The binder covered a surface of a Pseudomonas DUF4440 domain-containing protein made of β-strands, their connecting loops and neighboring helical residues. This surface mixed aromatic and aliphatic side chains with charged groups and exposed backbone. All structures and binding effects described here were computed rather than measured, and the predictions may be mistaken.

Target sequence: MNQAADTALFTLAQALEEKRLSLMIDANIDGFEQLLSSDVVYVHSSGYADDKASYLKKFRDGVFVYHGAEQHLEKVSALGDDAFMATGSISIDATIGGVLRHLQALLLVVWRKESGTWRLLGHQTTSLPQG

Starting binder sequence: SEREELREKLKEYATDPFIKFLEDQLEDDKKRGSDPDYIRKLELLIEALKKMKEEGEEGAEEYLDYYEDLSEVFQYVLENALNAV

The binder's second helix ran past the target's Tyr48, Lys58, Val63 and Gly97, while its C-terminal tail lay among the target's His44, Ile96, Arg101 and Leu103. Each mutant carried one substitution in the binder and was compared with the current lead, the best design up to that point, initially the starting sequence.

## Mutant 1: A81F

Taken on its own, A81F appeared to disfavor predicted binding. Ala81, in the binder's tail, had only grazed the target's Ser46 and Tyr48. Phenylalanine rested against Tyr48, an aromatic pairing that is often useful, so the contacts did not explain the setback. Alanine was retained.

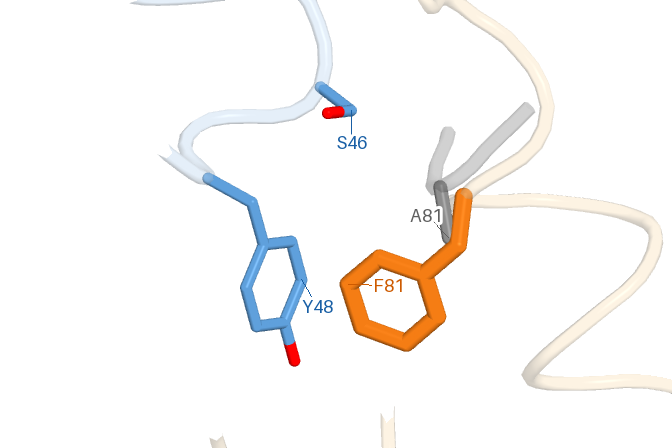
A81F beside the target's Ser46 and Tyr48, with the old side chain in gray, the new one in orange and target residues in blue. Throughout, dashed lines are the polar contacts of just the one model drawn; the discussion ignores those that don't recur across predictions.

## Mutant 2: L82P

Predicted affinity fell sharply after L82P, relative to the current lead. The binder's Leu82 had lain against the target's Ile96, Val99 and Arg101, whereas proline reached only Ile96. Further along the tail, Asn83 lost its hydrogen bond to the target's Arg101, and Ala84 its contact with the target's His44. Proline restricts backbone geometry and probably disturbed the whole segment, so leucine stayed.

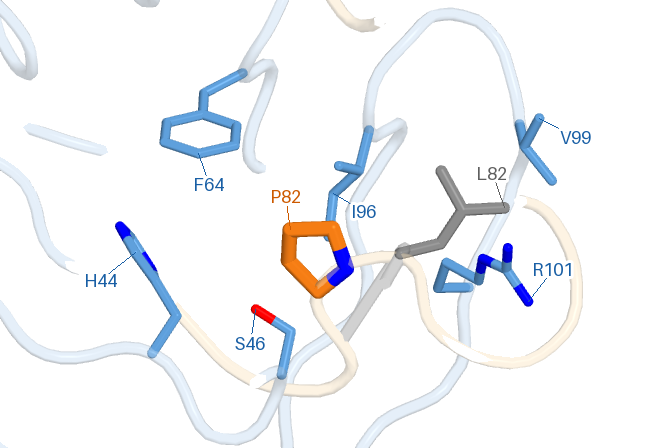
L82P with nearby target residues including His44, Ile96, Val99 and Arg101.

## Mutant 3: A84G

The binder with A84G was a weaker predicted hit than the current lead. The methyl group of Ala84 had nestled among the target's His44, Phe64 and Ile96. Glycine kept the backbone hydrogen bond to the target's Tyr66 but gave up that packing, and the binder's Val85 lost contacts with the target's His44 and Thr125. An emptied niche and a floppier tail were plausible causes, and alanine was kept.

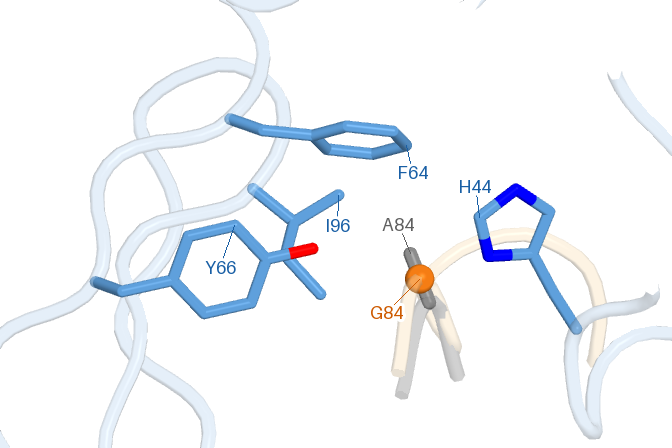
A84G among the target's His44, Phe64, Tyr66 and Ile96.

## Mutant 4: D28Q

By itself, D28Q appeared to favor binding in the model. Like Asp28 before it, the glutamine in the binder's second helix leaned on the target's Tyr48, but it added a hydrogen bond to the backbone of the target's Ala49. Unlike aspartate, its longer, neutral side chain can donate such a bond. The binder's Asp24 also gained a salt bridge to the target's Lys58, though it came near the like-charged Asp50. The new bond and bridge may both have helped, and this mutant became the current lead.

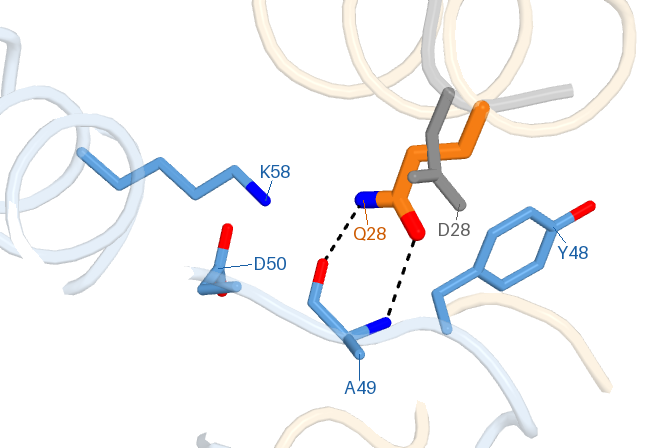
D28Q near the target's Tyr48, Ala49, Asp50 and Lys58.

## Mutant 5: L78M

With the current lead as reference, computed affinity was maintained after L78M. Leu78, in the binder's fourth helix, had only brushed the target's Arg101. Methionine touched the target's Val99 and made a backbone hydrogen bond to Arg101, but these additions seemed to count for little, and it was not adopted.

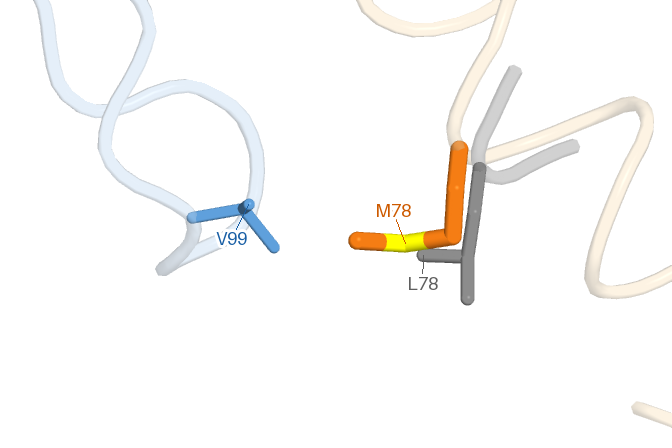
L78M beside the target's Val99.

## Mutant 6: P17K

P17K gave a predicted hit comparable to the current lead. Pro17, in the binder's second helix, had rested on the target's Gly97. Lysine kept that contact and extended to the target's Gly62, while the binder's Val85 gained a backbone hydrogen bond to the target's Thr125. The new charge found no salt bridge, which may have limited its value. Proline remained.

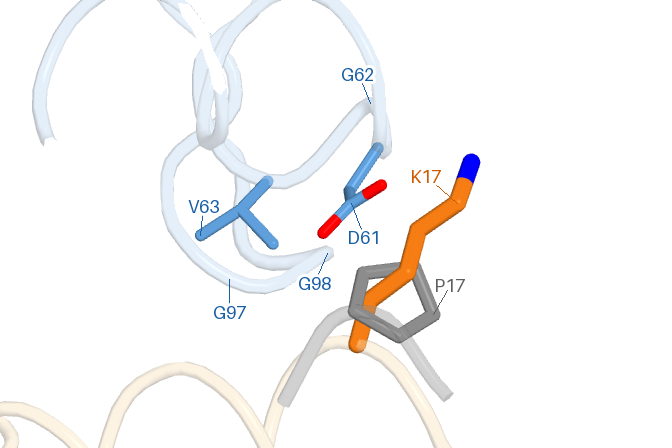
P17K near the target's Asp61, Gly62, Val63 and Gly97.

## Mutant 7: D29E

Considered alone, D29E appeared to work against predicted binding. Both aspartate and glutamate at this second-helix position touched the target's Tyr48 and hydrogen-bonded to it. However, the binder's Asp24 lost its salt bridge to the target's Lys58 and moved away from Asp50. Fitting the longer acid may have shifted the helix, and Asp29 was kept.

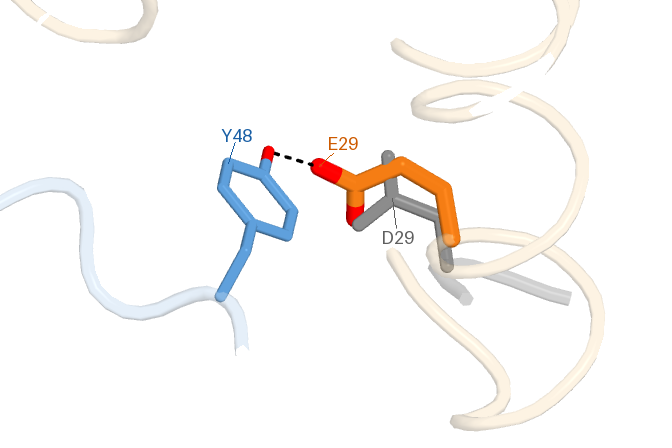
D29E beside the target's Tyr48.

## Mutant 8: D24W

Modelled affinity decreased from that of the current lead after D24W. Tryptophan spread across the target's Tyr48, Ala49, Asp50 and Lys58, and replaced the like-charge approach to Asp50 with a hydrogen bond. Yet it could not form aspartate's salt bridge to Lys58, and the hydrogen bonds from the binder's Gln28 and Ala84 to the target's Ala49 and Tyr66, respectively, disappeared. Broader coverage apparently did not repay those losses, so Asp24 stayed.

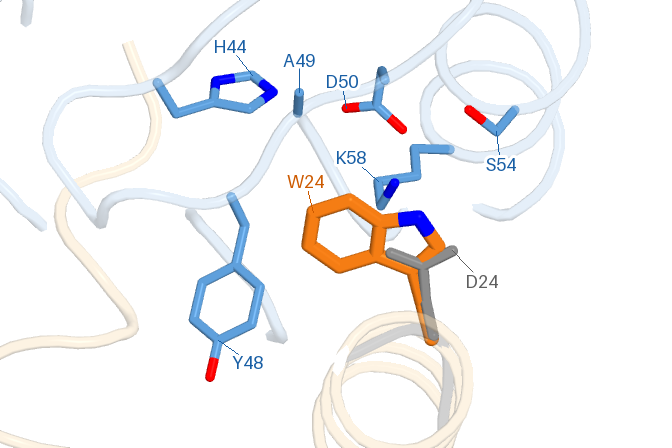
D24W with target residues including Tyr48, Ala49, Asp50 and Lys58.

## Mutant 9: K20I

The K20I binder was predicted to be about as strong a hit as the current lead. Lys20, in the second helix, had touched the target's Asp61 without forming a salt bridge. Isoleucine met the target's Val63 instead, seemingly an even exchange, and was not carried forward.

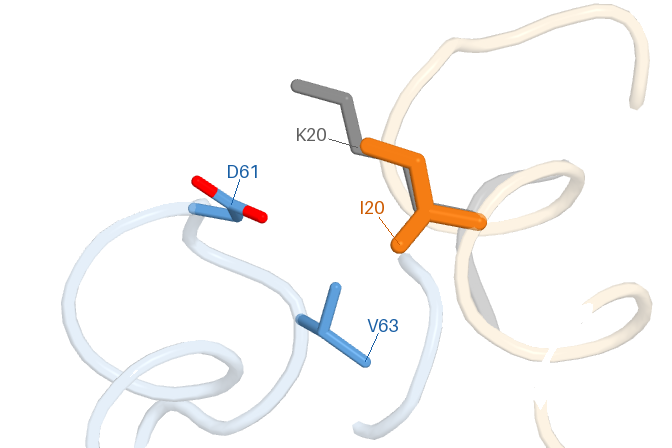
K20I near the target's Asp61 and Val63.

## Mutant 10: L78F

In isolation, L78F appeared neutral for predicted binding. Where leucine had skimmed the target's Arg101, phenylalanine made a backbone hydrogen bond to it and reached the target's Val99. As with methionine, the extra nonpolar contact brought no clear benefit, and the current lead stood.

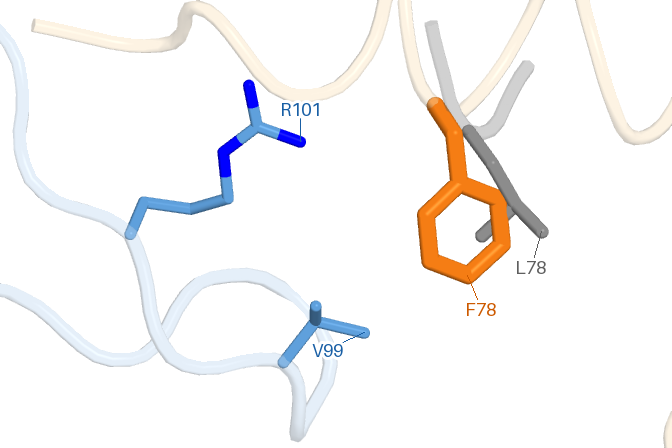
L78F beside the target's Val99 and Arg101.

## Mutant 11: L82V

Expected affinity held at the level of the current lead following L82V. Valine preserved leucine's contacts with the target's Ile96, Val99 and Arg101, and the binder's Val85 gained a backbone hydrogen bond to the target's Thr125. The contrast with proline suggested that a smaller side chain was acceptable provided the tail kept its contacts. Leucine was nevertheless retained.

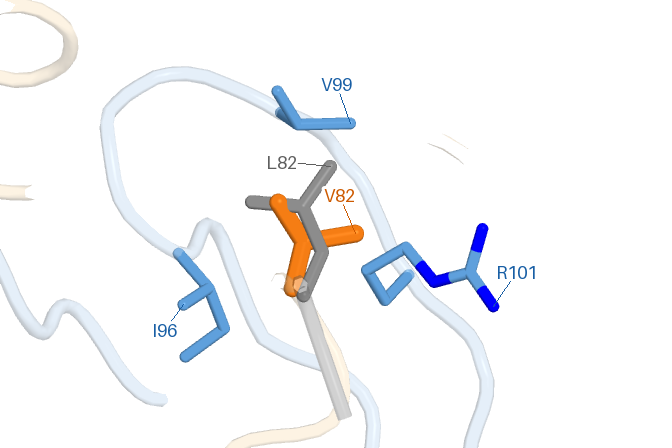
L82V against the target's Ile96, Val99 and Arg101.

## Mutant 12: Q28V

Q28V yielded a weaker hit than the current lead in the predictions. Valine still touched the target's Tyr48, but its nonpolar side chain could not reproduce glutamine's hydrogen bond to the target's Ala49. The binder's Asp24 also left the target's Asp50 and Lys58 to pair with Lys57. Either change could have contributed, and Gln28 stayed.

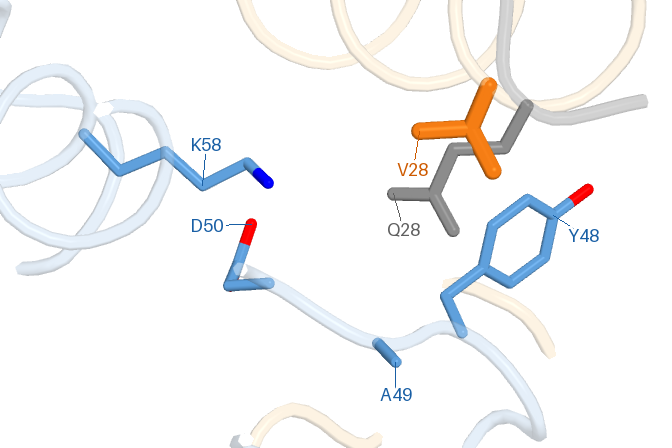
Q28V near the target's Tyr48, Ala49, Asp50 and Lys58.

## Mutant 13: L78Q

On its own, L78Q appeared to leave computed binding unchanged. Glutamine replaced leucine's faint touch on the target's Arg101 with a backbone hydrogen bond. Aliphatic, aromatic and polar side chains had now fared alike, implying that side-chain identity mattered little here. Leu78 remained.

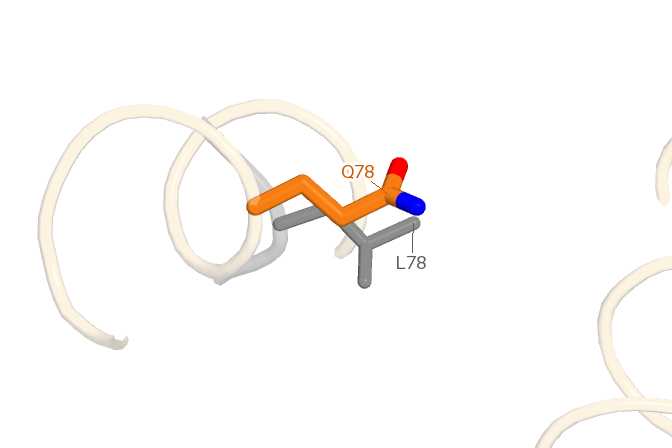
L78Q, with no target residue close enough to be drawn.

## Mutant 14: Q28H

Measured against the current lead in the model, predicted affinity declined with Q28H. Histidine kept both of glutamine's interactions, with the target's Tyr48 and the backbone of Ala49, so that hydrogen bond alone was evidently insufficient. As with valine, the binder's Asp24 withdrew from the target's Asp50 and lost its bridge to Lys58. Glutamine, which was kept, may have been best at allowing the bond and the bridge together.

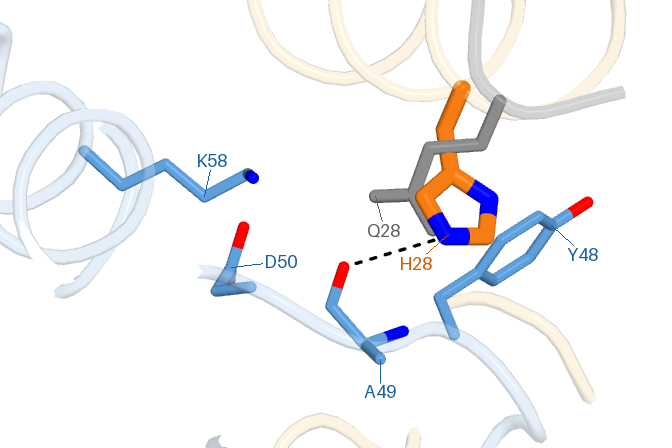
Q28H near the target's Tyr48, Ala49, Asp50 and Lys58.

## Mutant 15: V85F

The binder bearing V85F was computed to be on a par with the current lead. At the C-terminus, phenylalanine kept valine's backbone hydrogen bond to the target's His44 and its contacts with Ile92 and Leu103, while trading Thr125 for Ala94, Ile96 and Arg101. The binder's Ala84, however, lost its links to the target's Tyr66 and Ile96. The ring seemed to gain at its neighbor's expense, and valine stayed.

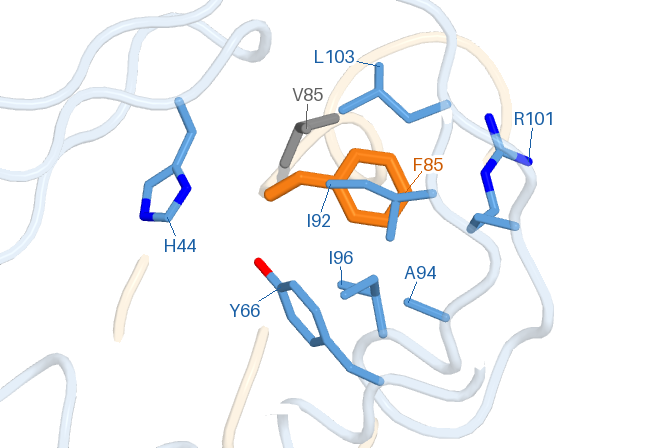
V85F among target residues including His44, Ile92, Ala94, Ile96, Arg101 and Leu103.

## Mutant 16: R32K

Taken singly, R32K appeared unfavorable for modelled binding. The binder's Arg32, in the second helix, had lain against the target's Tyr48 and hydrogen-bonded to the backbone of Gly47. Lysine made only glancing contact with either. Since the charge was unchanged, arginine's reach and flat guanidinium group were the likely assets, and it was retained.

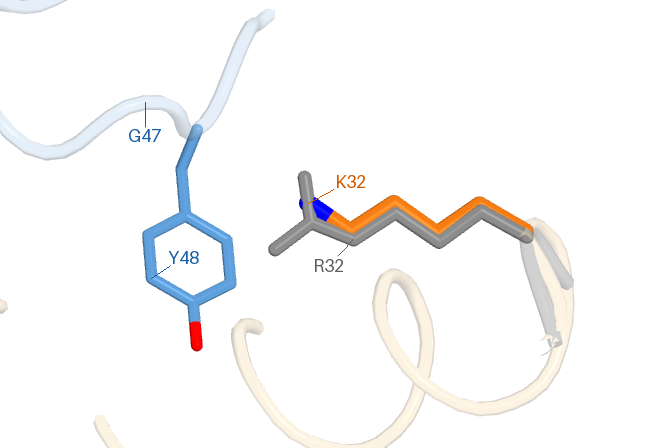
R32K beside the target's Gly47 and Tyr48.

## Mutant 17: K20L

Predicted affinity rose above that of the current lead following K20L. Leucine touched the target's Asp61 just as lysine had, so the contacts did not explain the gain. Hydrophobicity alone seemed insufficient, since isoleucine had been neutral, although leucine's shape and greater suitability for a helix may have helped. This mutant became the current lead.

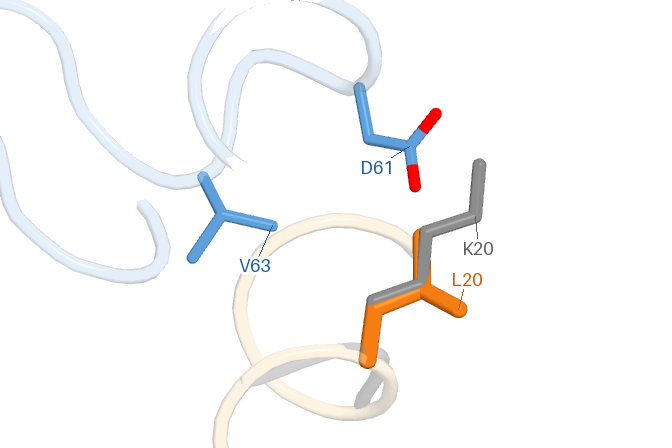
K20L near the target's Asp61 and Val63.

## Mutant 18: F21M

The F21M binder was a stronger predicted hit than the current lead. Methionine, in the second helix, kept phenylalanine's contacts with the target's Val63, Ile96 and Gly97, and the binder's Val85 newly reached the target's Ile90. A flexible side chain may have fitted this nonpolar patch better than a rigid ring, letting the tail settle. The substitution was carried forward.

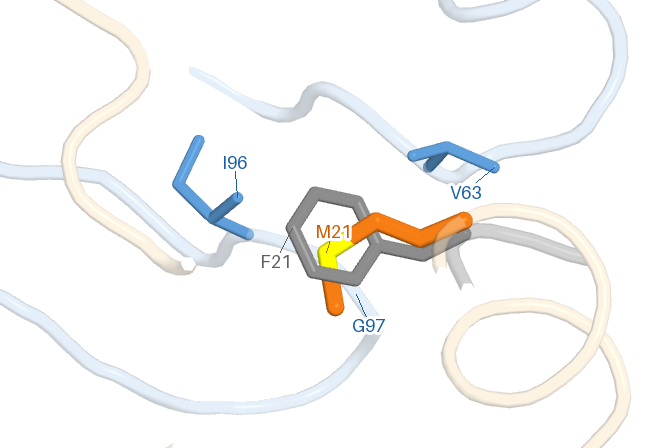
F21M against the target's Val63, Ile96 and Gly97.

## The final design

The best design overall combined D28Q, K20L and F21M. It was predicted to bind far better than the starting binder, with a confidently modelled interface.

Final binder sequence: SEREELREKLKEYATDPFILMLEDQLEQDKKRGSDPDYIRKLELLIEALKKMKEEGEEGAEEYLDYYEDLSEVFQYVLENALNAV

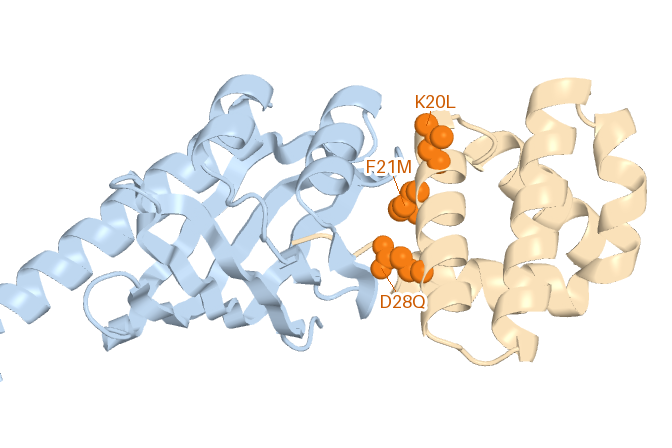
The final complex, with the target in pale blue, the binder in pale orange and side chains that differ from the start as orange spheres.

## What the predictions favored

Around the target's Tyr48, the predictions favored a precise polar arrangement on the binder: Gln28 bonded to the target's Ala49 backbone, Asp29 to Tyr48, Arg32 to the Gly47 backbone, and Asp24 paired with Lys58. Even conservative replacements, glutamate at 29 or lysine at 32, were disfavored. Earlier in that helix, leucine was preferred at 20, and methionine at 21 against the target's Val63 and Ile96.

In the binder's tail, the predictions favored leucine or valine at 82, alanine at 84 and a hydrophobic residue at 85, with the untested Asn83 bonding to the target's Ser45 and Ser46 backbone. Binder positions 17 and 78 tolerated the substitutions tried. The changes to avoid were proline at 82, glycine at 84, bulky aromatics at 24 or 81, and valine or histidine at 28. Added contacts alone did not ensure better predicted binding, particularly when they displaced interactions made by neighboring residues.